Single-residue swaps in a two-helix minibinder against the glycine cleavage system H protein

The target is the glycine cleavage system H protein from a Bacillota bacterium, possibly a single domain of it. H protein carries reaction intermediates between the other enzymes of glycine breakdown. The binder is a 68-residue minibinder built from two helices joined by a loop.

Target sequence: MYPEELNYHKEHTWVKKEGNEALIGITKYAVEQLGEILFVEMPDEDDDIEKGEEFGVVESSKVASDLIAPISGELLEINEDVEDDPDLLSEAPYDSWIIKVKIEDEEEFESLLESKDYKAQLD

Starting binder sequence: MRRRLERRKRRLRRDYRRLRALVRRFQRRYLGEDDGSPEARAILKSAFSALRSLKKAYRAIRRILRRQ

Backbone model:
């Protein structure tokens, strides 16, 4: 299940555009690969978000996986509910945004994968 | 009060970084040895709970300092 209103990065993050801002989270595929999620390391208040670079880490009982930024932007907010209760990512990955950014480069957003293209590359 | 809060904020960040590094070393060891044991998982959960508490304290102090 990969909502059609979202855009996707090959490293399994999704983007929901809201004007000049965007919410970023991880896909159901990422959640399934991780297993039980124990911790989410959020970016620091000073961090700029750069496309293709890590902005945080998801820790499970099996593996640590870098969170790769799908677009560049100014960090506006972290989702403290997700930080406090990482199980939200497993329960409702598309409702559980991790960070909110102000979009820096609209062309980066336009280069993201649509749902069908993201799904096709998984298999 | 401001100087004391600044000192506490720096101490919390240092303690967070130290604990984070220890958790990473523990995880690397268990990733190399098929280790989903209940005991290892309990240790990780406890350590991550401590990390969350440290981060919350850090942010609370930062919020107070930024209002000034």
């Amino acid at each position: 299940m990969y909502p059609e209103e979202l855009n996707y990065h090959k490293e399994h993050t999704w983007v929901k555009k809201e004007g000049n801002e965007a919410l970023i989270g991880i896909t159901k595929y990422a959640v399934e690969q991780l297993g039980e999620i124990l911790f989410v390391e959020m970016p620091d208040e000073d961090d700029d978000i750069e496309k293709g670079e890590e902005f945080g880490v998801v820790e499970s009982s099996k593996v640590a996986s870098d969170l790769i930024a799908p677009i560049s932007g100014e960090l506006l907010e972290i989702n403290e509910d997700v930080e406090d209760d990482p199980d939200l990512l497993s329960e409702a990955p598309y409702d559980s945004w991790i960070i909110k950014v102000k979009i820096e480069d609209e062309e980066e957003f336009e280069s993201l994968l649509e749902s069908k293209d993201y799904k096709a590359q998984l298999d | 009060m401001r100087r004391r809060l600044e000192r506490r904020k720096r101490r919390l960040r240092r303690d967070y970084r130290r604990l984070r590094a220890l958790v990473r070393r523990f995880q690397r060891r268990y990733l190399g040895e098929d280790d989903g044991s209940p005991e290892a998982r309990a240790i990780l959960k406890s350590a991550f709970s401590a990390l969350r508490s440290l981060k919350k304290a850090y942010r609370a102090i930062r919020r107070i300092l930024r209002r000034q």

All structures and outcomes here were computed by a structure prediction model, not measured, and real binding may differ.

The target site is strongly acidic. E36, E41, D44, E45, D46, E59, E80, E83 and D84 surround a smaller nonpolar area that includes L38, F39, V57, V63 and I78. The starting binder met it with matching chemistry. On helix 1, binder residues R13, R20 and R24 formed salt bridges with target acids, Y16 packed against F39, and Q27 hydrogen-bonded to E59 and to the backbone of S60. On helix 2, L44, F48 and L51 covered L38 and F39, while K45, K56, R59, R62 and R66 paired with acids around them. Each trial below was compared with the running best, which changed only when a swap ranked better.

Trial 1. K45R, on helix 2, was predicted to be neutral, and the starting design remained the running best. Binder K45 had formed a salt bridge with target E36 and packed against L38. R45 kept the salt bridge but lost the packing. Retention of the positive charge probably explains why so little changed.

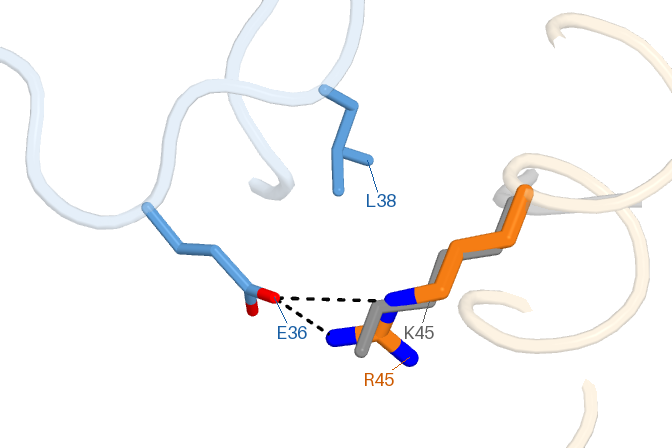
Close-up of K45R with target residues E36 and L38; the old side chain is gray, the new one orange and the target's residues blue. Only one of the repeated predictions is pictured each time, with dashes for its possible hydrogen bonds; the text counts only contacts that most of the models share.

Trial 2. R59Y, further along helix 2, ranked worse and was not kept. Binder R59 had formed a salt bridge with target E83. The variant could not be placed with confidence, so its new contacts are unknown. Tyrosine is normally uncharged, and the lost attraction to E83 is a likely reason for the drop.

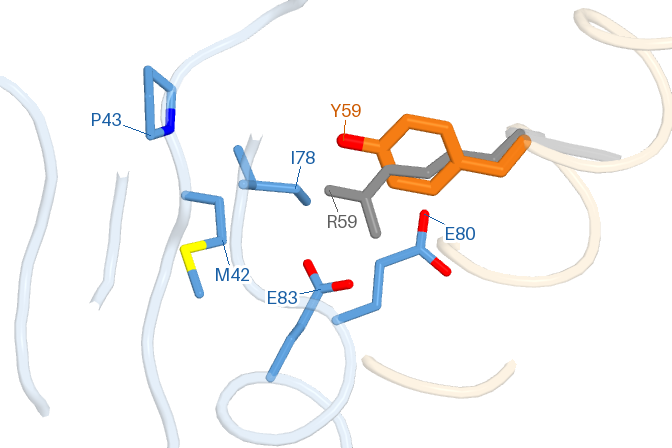
Close-up of R59Y, laid onto the earlier design's pose, with target residues M42, P43, I78, E80 and E83.

Trial 3. F48E, in the middle of helix 2, was predicted to destabilize the complex, so the running best stood. Binder F48 had packed against target L38, F39 and E59. The model gave no reliable placement for E48, but a negative charge would be expected to suit neither the two nonpolar residues nor the acid.

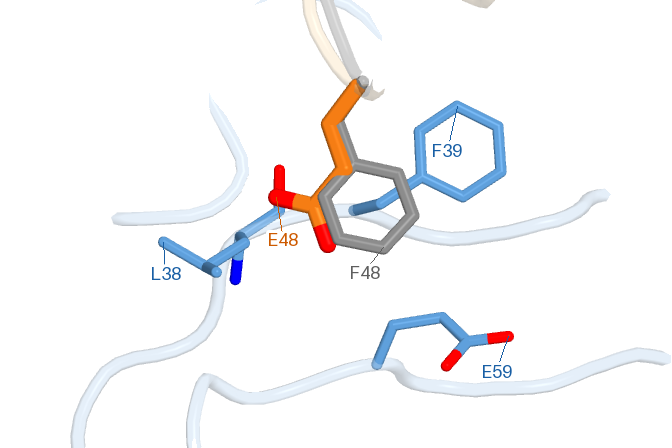
Close-up of F48E, laid onto the earlier design's pose, with target residues L38, F39 and E59.

Trial 4. F48I tested a nonpolar replacement at the same binder position. It also ranked worse, and F48 was retained. The variant's pose was again uncertain. Isoleucine is greasy but smaller than phenylalanine and has no ring, so nonpolar character alone was apparently not enough against L38, F39 and E59.

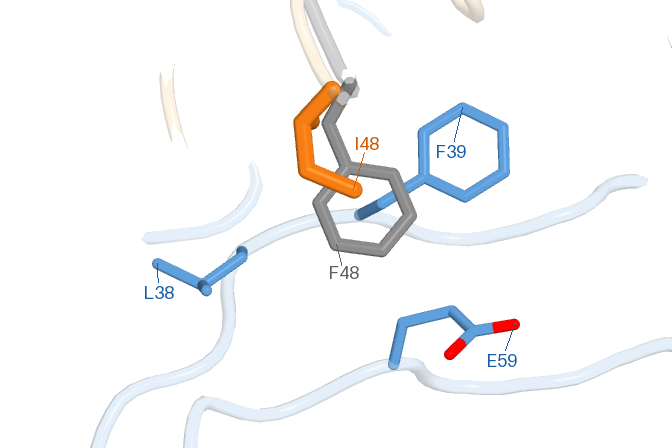
Close-up of F48I with target residues L38, F39 and E59.

Trial 5. With R20N, on helix 1, the modelled interface deteriorated, and the swap was dropped. Binder R20 had both packed against and formed salt bridges with target E41 and E59. Asparagine is shorter and uncharged, so it could not have replaced those salt bridges. What it did instead is unclear, because the predicted pose was not trustworthy.

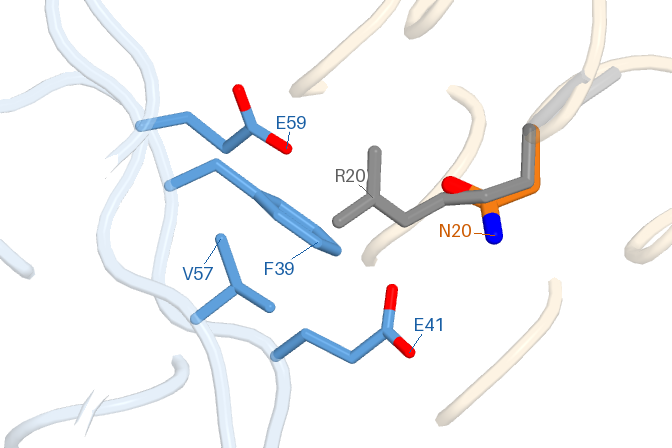
Close-up of R20N, laid onto the earlier design's pose, with target residues F39, E41, V57 and E59.

Trial 6. R41Q, near the start of helix 2, ranked about level with the running best, which was left as it was. Binder R41 had packed against target S61, whereas Q41 only grazed it. Elsewhere, binder K56 gained packing against D84. The original contact with a small polar residue was probably worth little.

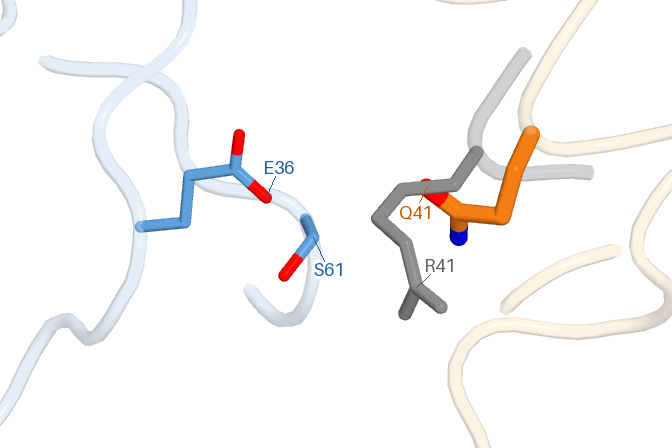
Close-up of R41Q with target residues E36 and S61.

Trial 7. R59D returned to the binder residue facing target E83, and it too ranked worse. R59 stayed in the running best. No dependable pose was obtained. The swap replaced a positive charge with a negative one beside an acid, so repulsion is a reasonable inference.

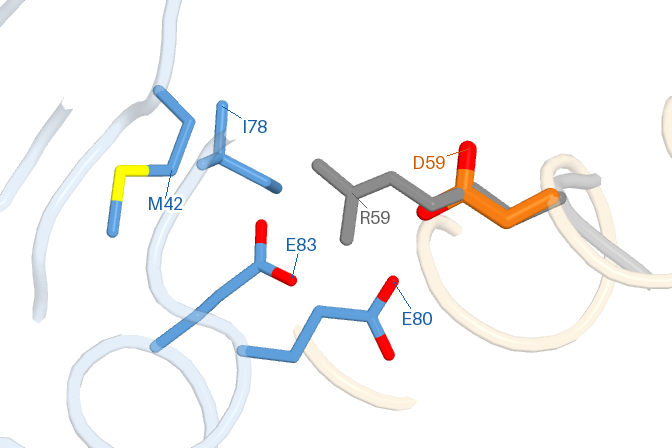
Close-up of R59D, laid onto the earlier design's pose, with target residues M42, I78, E80 and E83.

Trial 8. K56Y, on helix 2, was predicted to be deleterious and was not carried forward. Binder K56 had formed a salt bridge with target D84. Tyrosine brings bulk and an aromatic ring but normally no charge, which may be why it was a poor substitute. The variant's own contacts could not be read with confidence.

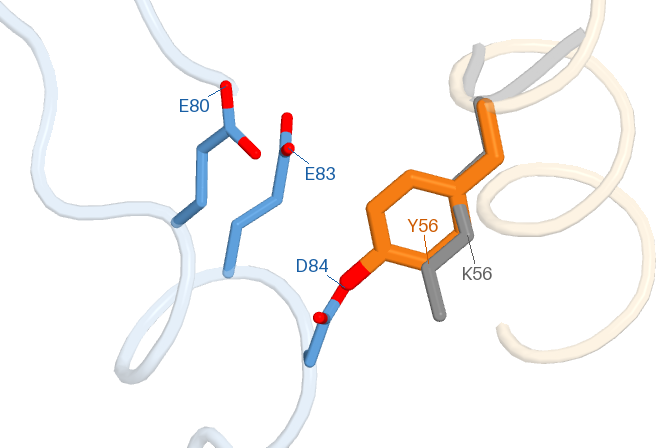
Close-up of K56Y, laid onto the earlier design's pose, with target residues E80, E83 and D84.

Trial 9. R59V ranked worse, leaving the running best unchanged. Valine is small, nonpolar and unable to form the salt bridge that binder R59 made with target E83. The placement was uncertain once more, but the result fits the view that this position needs a positive charge.

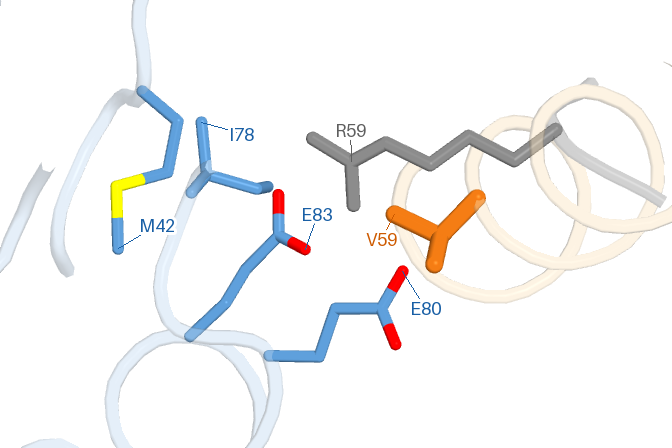
Close-up of R59V with target residues M42, I78, E80 and E83.

Trial 10. F48L was predicted to destabilize the complex, and F48 stayed. Like isoleucine, leucine is nonpolar but lacks the aromatic ring that had packed against target L38, F39 and E59. With no reliable pose for L48, the loss of that ring and its size remains an inference, though it fits all three swaps tried here.

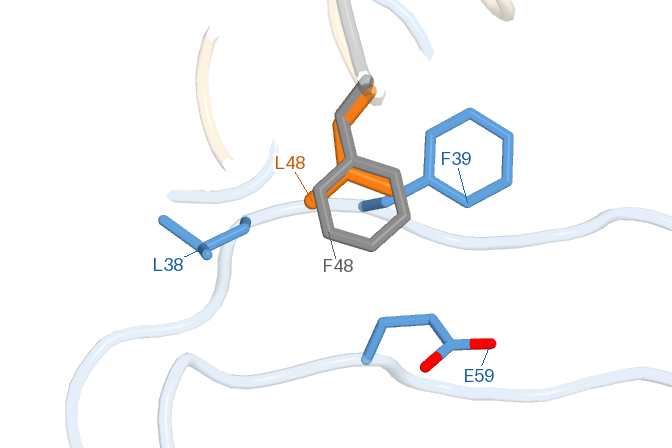
Close-up of F48L, laid onto the earlier design's pose, with target residues L38, F39 and E59.

Trial 11. K56N ranked worse and was discarded. Asparagine is polar but uncharged, so the salt bridge from binder K56 to target D84 could not be kept. Although the variant's pose was unclear, tyrosine and asparagine share only the missing charge, which makes that the simplest explanation at this position.

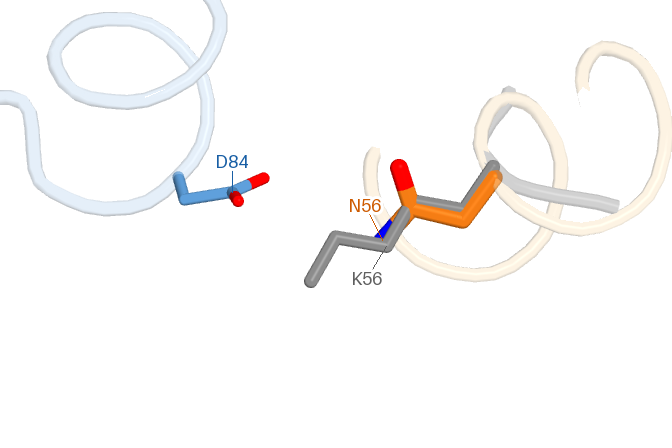
Close-up of K56N, laid onto the earlier design's pose, with target residue D84.

Trial 12. Q27R, toward the end of helix 1, ranked far better and became the new running best. Binder Q27 had hydrogen-bonded to target E59 and to the backbone of S60. R27 kept the link to S60, turned the E59 contact into a salt bridge and added packing against V63. A longer, positively charged side chain plausibly suits this spot, where an acid lies near a nonpolar residue.

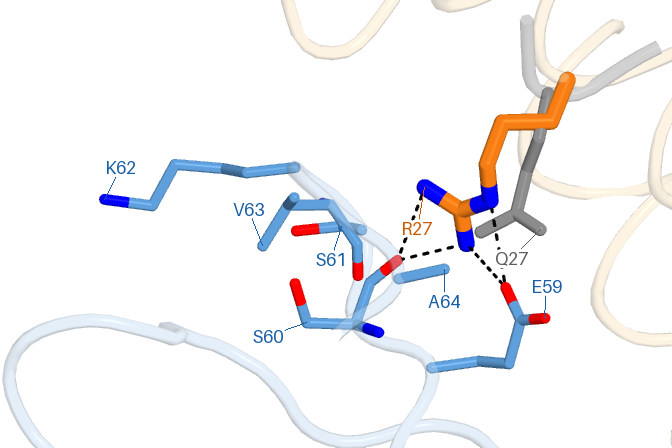
Close-up of Q27R with target residues E59, S60, S61, K62, V63 and A64.

Trial 13. R27H, at the position just changed, ranked far worse, so R27 was kept. Binder H27 still hydrogen-bonded to target E59 and to the backbone of S60, and it packed against E59. It lost the salt bridge and the packing against V63. Histidine is shorter and often uncharged, which may account for the large drop.

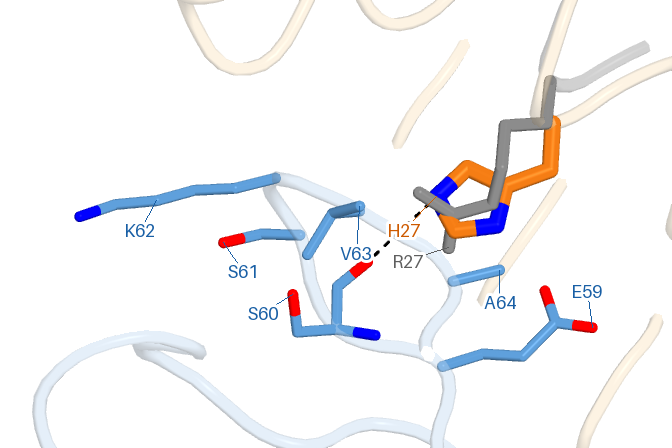
Close-up of R27H with target residues E59, S60, S61, K62, V63 and A64.

Trial 14. R66K, near the end of helix 2, was predicted to be neutral, and the running best did not change. By this stage binder R66 was only brushing target E45, and K66 made no lasting contact at all. With so little contact to lose, a small effect is unsurprising.

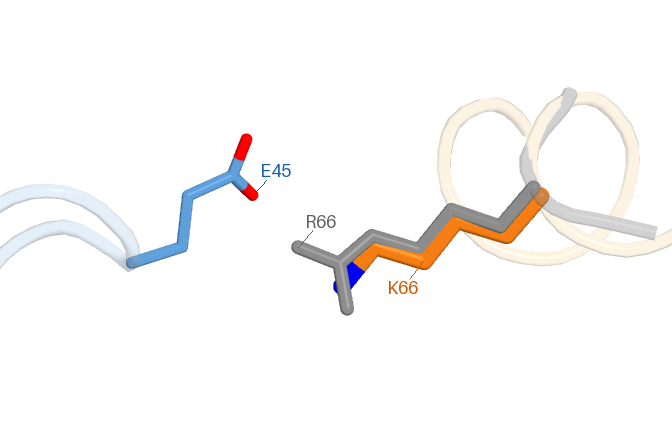
Close-up of R66K with target residue E45.

Trial 15. R13T, on helix 1, made no clear difference and was not adopted. It removed the salt bridge between binder R13 and target D44, and T13 touched nothing steadily. Meanwhile, binder Y16 gained a hydrogen bond to E41 and R27 gained one to the backbone of K62. Those gains may have offset the loss.

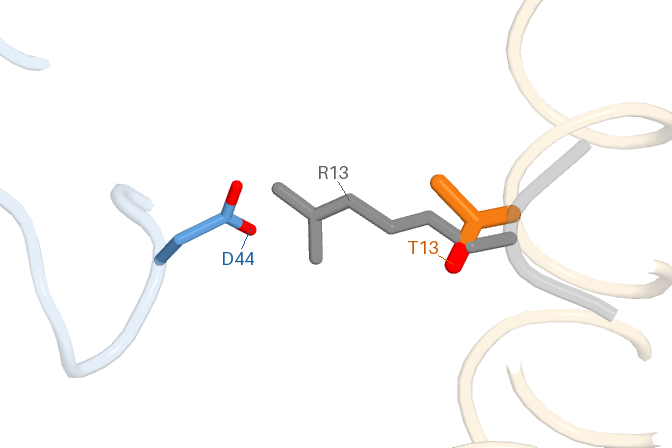
Close-up of R13T with target residue D44.

Trial 16. R13E reversed the charge at the same binder position, yet it also ranked about the same, and R13 remained. The salt bridge with target D44 disappeared, and E13 settled against nothing. No compensating contact was seen this time, which suggests that the original salt bridge contributed little to the prediction.

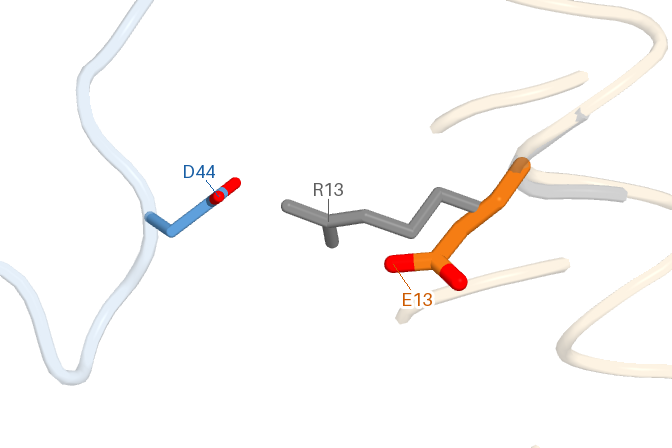
Close-up of R13E with target residue D44.

Trial 17. R59H was predicted to be strongly deleterious, and the running best held. Binder R59 had formed a salt bridge with target E83 and packed against I78; H59 merely skimmed D44 and E45. Salt bridges from binder R20 to E59 and from K55 to D44 also vanished. Binder Y16 gained contacts with F39 and E41, but these evidently did not make up for the losses. A weaker positive charge at position 59 is a likely contributor.

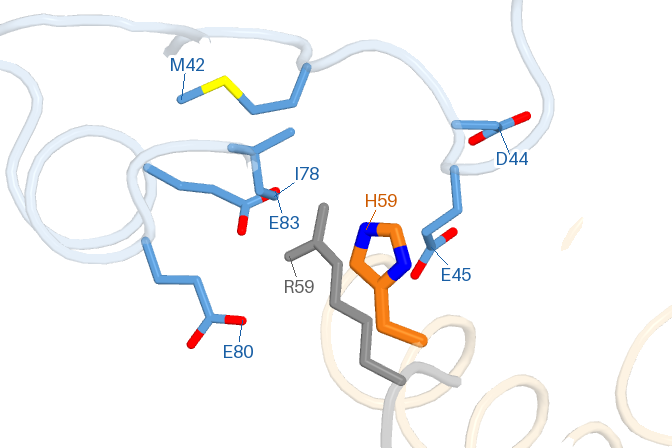
Close-up of R59H with target residues M42, D44, E45, I78, E80 and E83.

Trial 18. L44K, on helix 2, ranked far worse and was rejected. Binder L44 had packed against target L38. Lysine would put a charge where two nonpolar side chains had met, a probable reason for the decline. Its actual contacts are unknown, as the pose was not predicted with confidence.

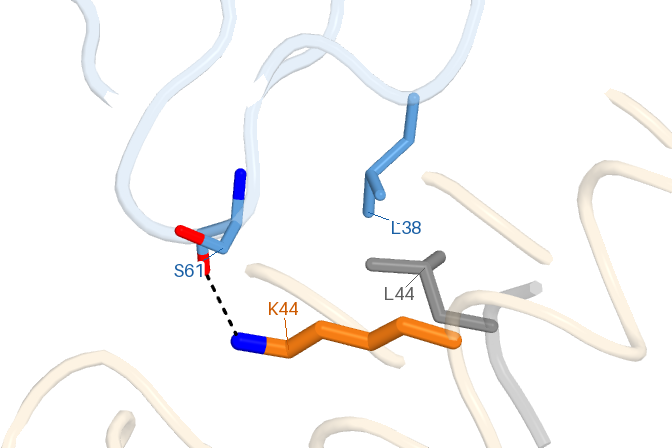
Close-up of L44K with target residues L38 and S61.

Trial 19. G32A, in the loop between the helices, ranked better and replaced the running best. Binder G32 had only grazed target K62, and A32 had no steady contact. Binder Y16 gained packing against F39 and E41 and a hydrogen bond to E41, but R20 lost its salt bridge with E59 and R52 its packing against D84. These mixed changes do not clearly explain the gain. Alanine is less flexible than glycine, so a steadier loop is possible but unproven.

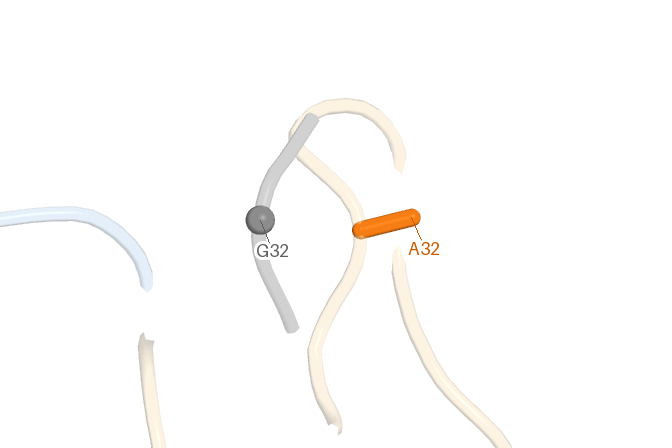
Close-up of G32A, with the old binder laid onto the new pose and no target residue close enough to be drawn.

The overall best was the design from trial 19, which carries Q27R and G32A and ranked far better than the starting design.

Final binder sequence: MRRRLERRKRRLRRDYRRLRALVRRFRRRYLAEDDGSPEARAILKSAFSALRSLKKAYRAIRRILRRQ

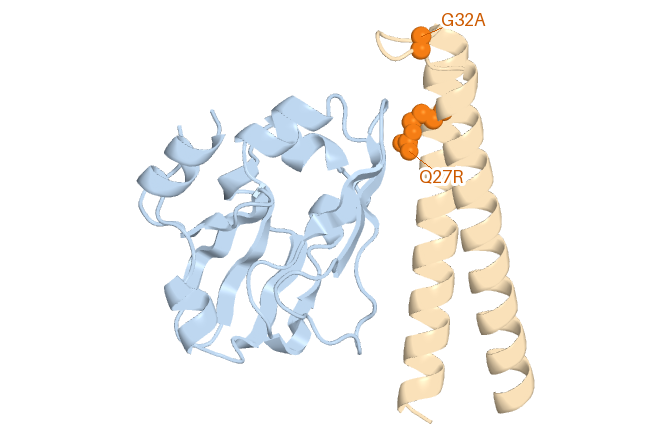
The whole final complex, with the target pale blue, the binder pale orange and the side chains that differ from the start shown as orange spheres.

The predictions favor a binder that sets positive charges against the target's acids and keeps a nonpolar core over L38 and F39. In the final model, binder L44, F48 and L51 form that core. Position 48 appears to need a large aromatic side chain, since glutamate, isoleucine and leucine all ranked worse. Position 44 favors leucine over lysine; L51 was never tested.

Around the core, charge matters most where it meets particular acids. Position 59 favors arginine, facing E83, over tyrosine, aspartate, valine or histidine. Position 56 favors lysine, facing D84, over tyrosine or asparagine. Arginine at position 20 was preferred to asparagine, the only alternative tried. Position 27 gave the clearest lesson: arginine, reaching E59, the S60 backbone and V63, was strongly favored over both glutamine and histidine.

Not every charged contact carries equal weight. Position 13 tolerated threonine and glutamate, position 41 accepted glutamine, and lysine and arginine were interchangeable at 45 and 66. In the loop, alanine was preferred to glycine at position 32, for reasons the contacts leave open. The main things to avoid are losing the positive charge at positions 20, 27, 56 and 59, shrinking the aromatic residue at 48, and placing charge in the nonpolar core.